# An antibody Fv against a Eubacteriales spore coat protein

The binder covered a largely helical surface of a spore coat protein from Eubacteriales, where a hydrophobic patch is bordered by charged and polar side chains.

Target sequence: MNEKDMVNDTLTQLKSSLTGYQNIINEACNQQFRQEIKTMRDNCEKFHYDLYSLAEQKGYYQPAGPANQSEVQRIKNSFTS

Starting Fv: VH: QVQLQESGPGLVAPSQSLSITCTVSGFSLTSAFVNWVRQPPGKGLEWLGMISFLGNTYYNSALKSRLSISKDNSKSQVFLKMNSLHTDDTARYYCARMDFPLIDYWGQGTTLTVSS VL: DIVLTQSPASLSASVGETVTITCRASGNIGKLLAWYQQKQGKSPQLLVYSASNLADGVPSRFSGSGSGTQYSLKINSLQPEDFGSYYCQHSYNLPFTFGGGTKLEIK

All structures and outcomes were computed, with each sequence change judged from a predicted interface and nothing measured. Numbering is sequential along each chain, and residues without a VH or VL label belong to the target.

At the start, VH CDR-H2 lay against K46 and D50, CDR-H1 and CDR-H3 covered F47 and L51, and VL reached M6, Q13 and F47. This design was the first running best.

## CDR-H3 and the neighbouring loops

VH D99Y replaced an aspartate that formed a salt bridge with K58 while sitting near the like-charged E3. Against the running best, the variant lost heavily on predicted affinity. The model could not place it confidently. Losing the salt bridge probably cost more than was gained by easing repulsion from E3.

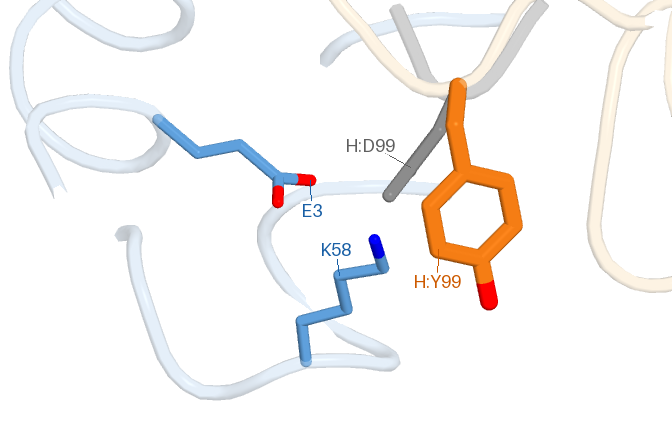
VH D99Y near E3 and K58, overlaid on the earlier pose, with the old side chain gray, the new one orange and target residues blue. In every panel, a dashed line is a polar contact in that particular model; the text goes by what most predictions agree on, which may be fewer bonds.

VH T30S/F100R changed a threonine that grazed Q57 and a ring that rested on T10, F47 and L51. For this pair, predicted binding was lower, and no reliable pose emerged. A charged arginine would plausibly suit that mostly nonpolar patch poorly, although its effect was not isolated.

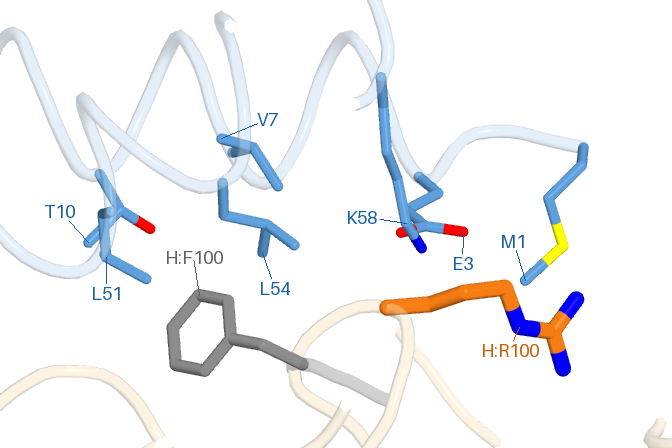
VH F100R overlaid on the earlier pose, near V7, T10, L51 and L54.

Next came VH S52T/D99T with VL N53F. VH S52 had hydrogen-bonded to D50, VH D99 had paired with K58, and VL N53 had brushed N2. Together they sharply reduced predicted binding and left the placement uncertain. Removing the aspartate may have been enough, though crowding beside D50 could have contributed.

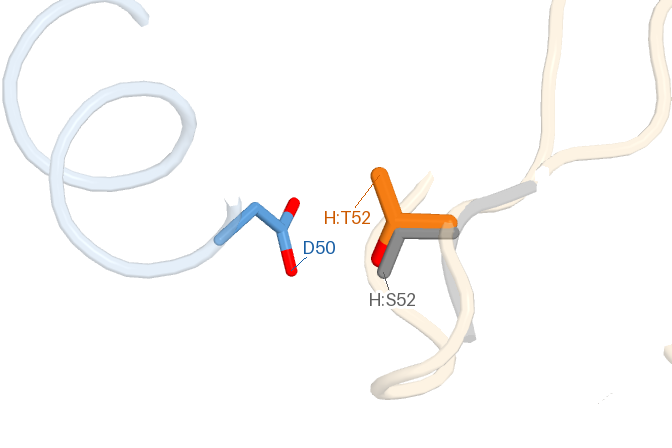
VH S52T overlaid on the earlier pose, beside D50.

## The hydrophobic patch and its borders

VH N56L/T57S came with VL Y49I. VH N56 had lain against K46 and hydrogen-bonded to D50, the VH T57 backbone had bonded to K46, and framework residue VL Y49 had touched M6. The change seemed to hurt predicted binding, and the complex was poorly defined. Leucine cannot replace asparagine's side-chain hydrogen bond, which was one possible cause.

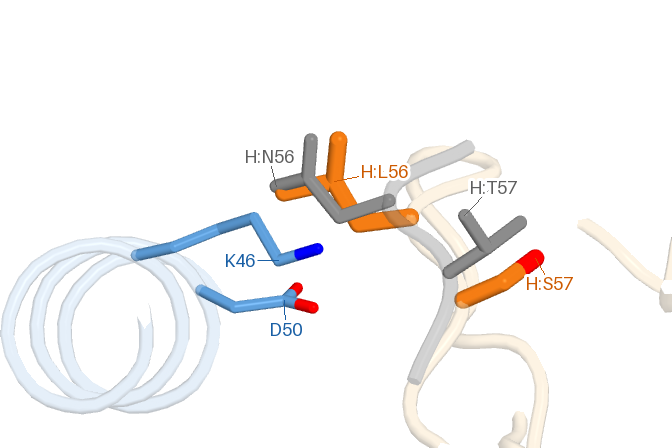
VH N56L/T57S near K46 and D50.

VH L54R/P101L with VL L94M altered residues that had contacted Y49 and D50, M6, and F47, respectively. With these substitutions, affinity was expected to hold about steady, so none was kept. VH R54 added a salt bridge to D50, and VL M94 stayed on F47. VH L101 took over T10, F47 and L51 from VH F100, which shifted to V7 and L54. Much of this was an exchange of contacts, perhaps explaining the tie.

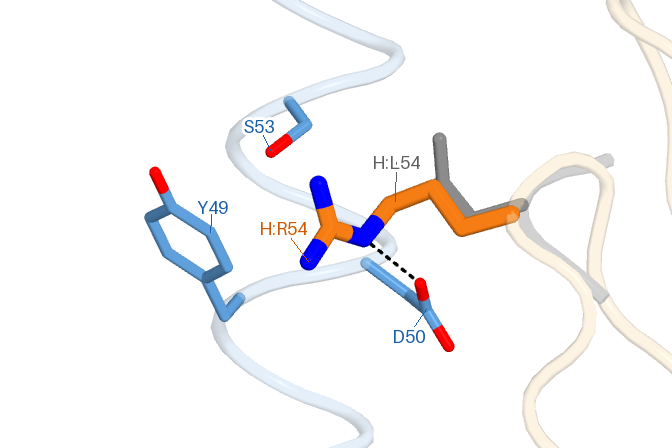
VH L54R beside Y49, D50 and S53.

VH F33D/L102S removed a ring from F47 and L51, along with a leucine that skimmed M6. Predicted affinity decreased steeply relative to the running best, with no dependable pose. An aspartate on the hydrophobic patch, close to acidic D50, was the likelier culprit.

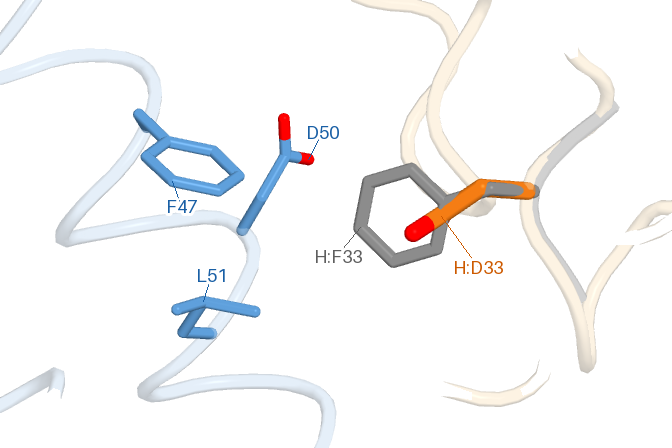
VH F33D overlaid on the earlier pose, near F47, D50 and L51.

VH F100V shrank the side chain covering T10, F47 and L51. Against the running best, it lost on predicted affinity, and its position on the target was unresolved. Valine is also nonpolar, so this site appeared to need size or ring shape as well.

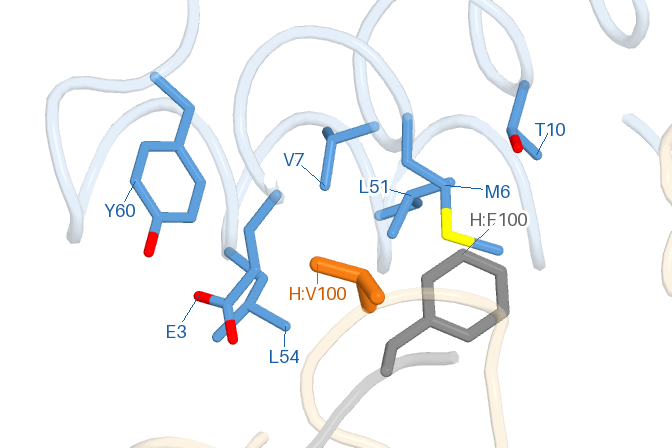
VH F100V near M6, V7, T10 and L51.

VH P101I replaced a proline that rested on M6. For this variant, predicted binding was higher, and it became the running best. Isoleucine kept M6 and reached T10 and L51, while VH F33 gained L54 and VH F100 gained V7. Contacts of VH F100 with F47, VL Y49 with M6 and VH L54 with D50 were lost or loosened. The branched side chain probably filled the space between the helices better.

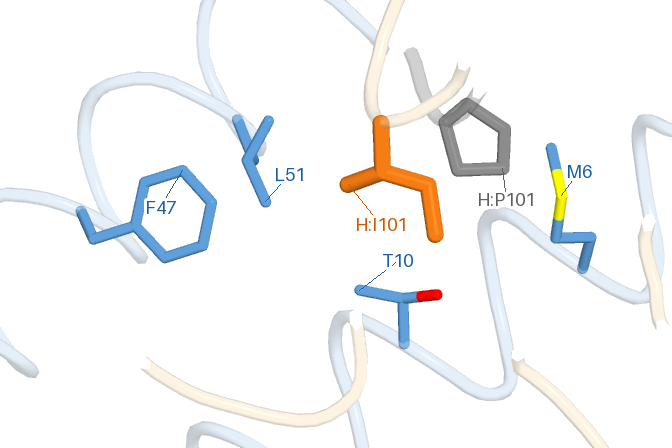
VH P101I among M6, T10, F47 and L51.

## CDR-H2 around D50

VH F33Y/S52R/Y58A changed three residues touching D50. VH F33 had also covered F47, L51 and L54. VH S52 and VH Y58 had hydrogen-bonded to D50, and the tyrosine had also packed against K46 and F47 and bonded to their backbone. The combination greatly reduced predicted binding and gave no trustworthy pose. Alanine could replace little of the tyrosine's work, and arginine may have been too long despite its complementary charge.

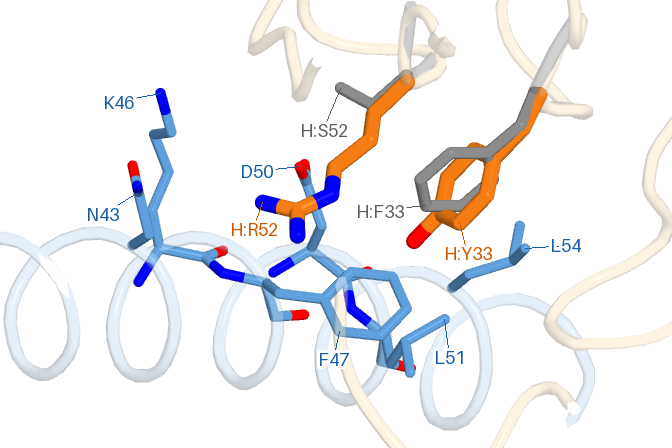
VH F33Y/S52R overlaid on the earlier pose, near K46, F47, D50 and L51.

VH S52Q/I101G lengthened the serine bonded to D50 and removed the side chain lying on M6, T10 and L51. The change seemed to hurt badly in the prediction, which settled on no clear arrangement. Glycine presumably left a gap and loosened the loop, though glutamine may have shared the blame.

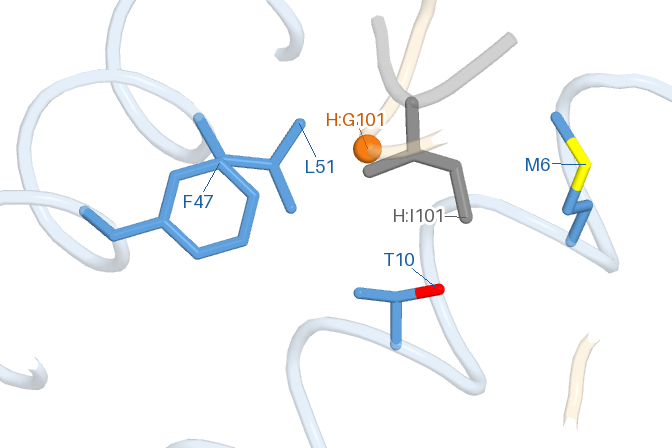
VH I101G near M6, T10, F47 and L51.

VH S52Y/T57E/Y58R replaced the serine on D50, the threonine whose backbone held K46, and the tyrosine spanning K46, F47 and D50. With these in the binder, affinity was expected to fall a long way, and the binding geometry was uncertain. Disruption of the hydrogen bonds around D50 was a plausible cause.

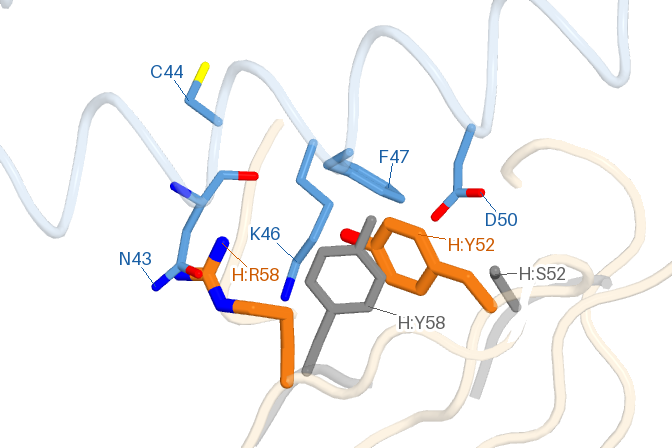
VH Y58R/S52Y overlaid on the earlier pose, near K46, F47 and D50.

VH L54S/L102I was paired with VL N93M. VH L54 by now only grazed D50 and S53, and the other two had no consistent contact. Predicted affinity increased, making this the running best. VH S54 hydrogen-bonded to D50, VH I102 and VH F100 gained M6, and VL M93 brushed Y21, while VH S52 packed less against D50. The new hydrogen bond and cover for M6 could both have helped. Polar contact alone was no guarantee, since the variant containing VH L54R had only tied.

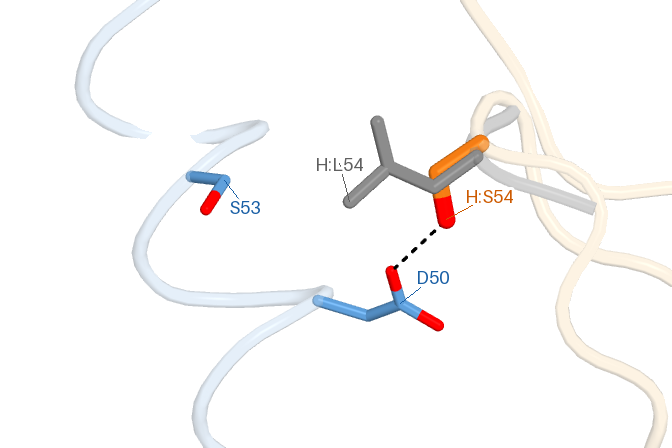
VH L54S beside D50 and S53.

## The K58 edge

VH D99L/I102F changed the aspartate between K58 and E3 and the isoleucine on M6. Against the running best, the variant lost by a wide margin on predicted affinity and could not be placed reliably. As with the other replacements of VH D99, the missing salt bridge was a likely cause, though the bulkier ring may also have interfered.

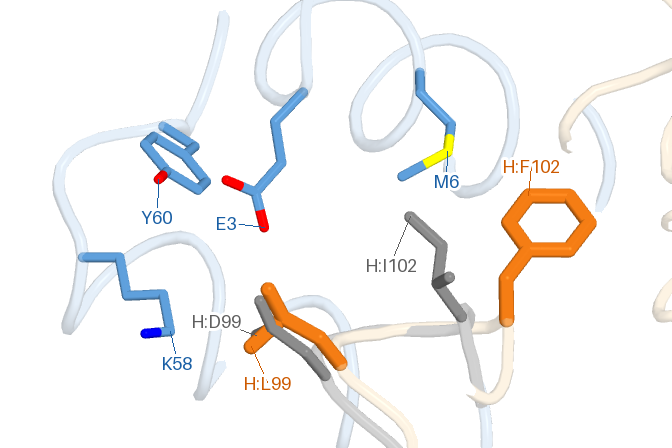
VH D99L/I102F near E3, M6, K58 and Y60.

VH A32Y enlarged a CDR-H1 residue with no regular target contact. Predicted binding was essentially steady, and the substitution was dropped. The tyrosine only just reached K58, apparently too lightly to matter.

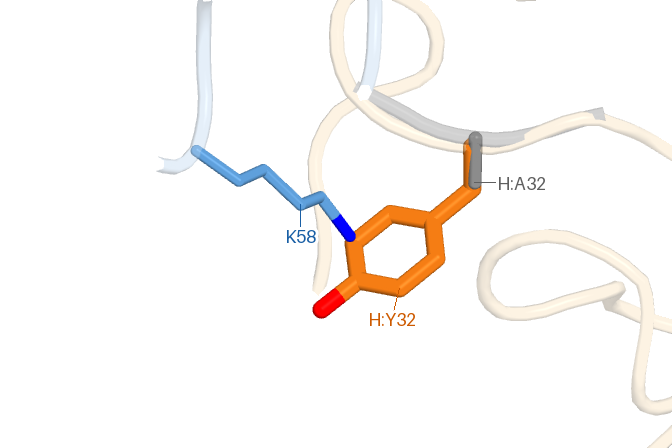
VH A32Y near K58.

## The first helix and the K46 edge

VL S50Y/L94M changed a serine that skimmed M6 and a leucine on F47. The pair boosted predicted binding and became the running best. VL Y50 covered M1, M6 and D9 and hydrogen-bonded to D9, while VL M94 stayed on F47. Elsewhere, VH M98 gained F47, VL Y49 regained M6, and the VL G30 backbone bonded to Q13. VL Y92 lost its bond to Q13, and VH F100 and VH I101 left M6. The new tyrosine, offering both a ring and a hydroxyl, was the likelier contributor but was not tested alone.

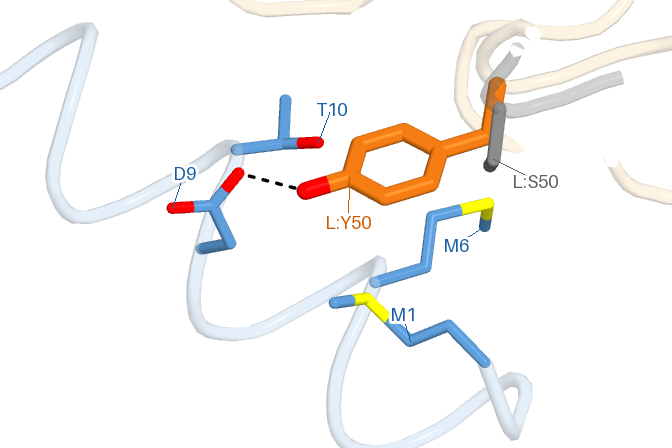
VL S50Y against M1, M6, D9 and T10.

VH T57V replaced the threonine whose backbone bonded to K46. The change seemed to do little to predicted binding and was not kept. The bond survived, as might be expected of a main-chain contact.

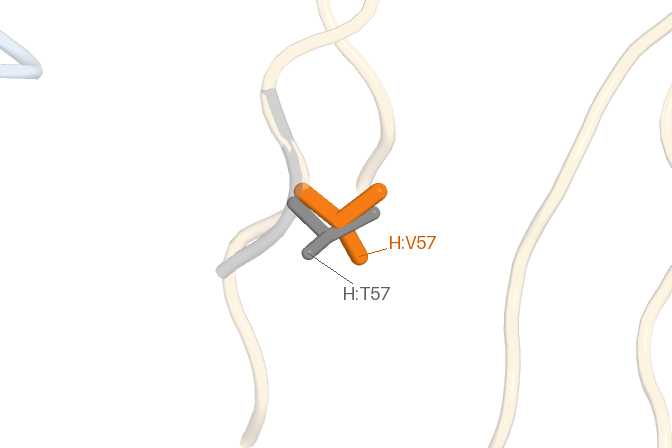
VH T57V, with no target residue close enough to be drawn.

VH T57V was then combined with VL Y92H, at a tyrosine lightly touching Q13, L14 and S17. With both, affinity was expected to stay about level, and the running best stood. The K46 bond persisted, VL H92 hydrogen-bonded to Q13, and VL L32 packed against Q13. VL N53 lost its bond to the M1 backbone, possibly offsetting those gains.

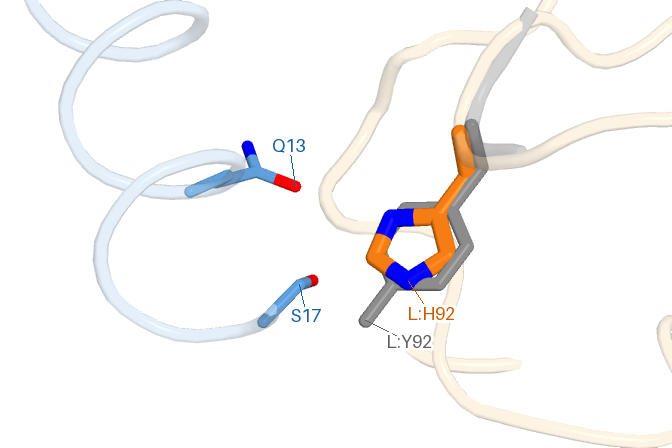
VL Y92H near Q13 and S17.

## The interface as a whole

The best design carried VH L54S/P101I/L102I and VL S50Y/N93M/L94M. Its predicted binding was far better than at the start, although the modelled interface was only moderately confident.

Final Fv: VH: QVQLQESGPGLVAPSQSLSITCTVSGFSLTSAFVNWVRQPPGKGLEWLGMISFSGNTYYNSALKSRLSISKDNSKSQVFLKMNSLHTDDTARYYCARMDFIIIDYWGQGTTLTVSS VL: DIVLTQSPASLSASVGETVTITCRASGNIGKLLAWYQQKQGKSPQLLVYYASNLADGVPSRFSGSGSGTQYSLKINSLQPEDFGSYYCQHSYMMPFTFGGGTKLEIK

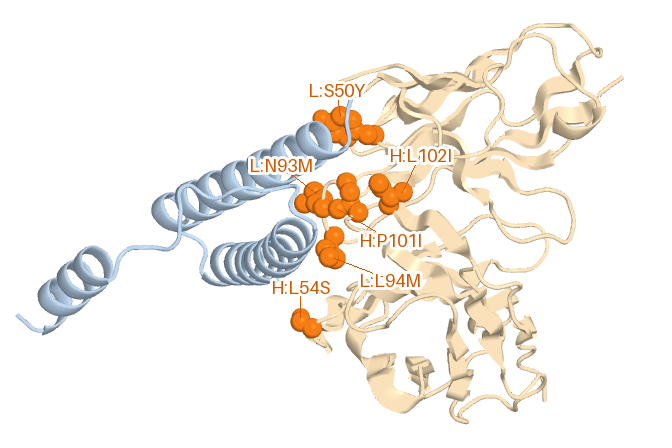
The final complex, with the target pale blue, the binder pale orange and side chains differing from the start as orange spheres.

The predictions favored substantial nonpolar side chains over T10, F47 and L51: rings at VH 33 and VH 100, and isoleucine at VH 101. Around D50 they favored hydrogen-bond donors, namely VH S52, S54, N56 and Y58, while K58 was best met by the aspartate at VH 99. Near the target's N-terminus, the preferred design placed VH I102 and VL Y49 on M6, with VL Y50 reaching D9. VH 32, VH 57 and VL 92 tolerated the single or paired changes that tied, without benefit.

The predictions argued against removing the VH D99 charge or shrinking VH F100. They also disfavored putting charges on the hydrophobic patch, enlarging VH S52 and replacing VH Y58, though that evidence came only from combined substitutions.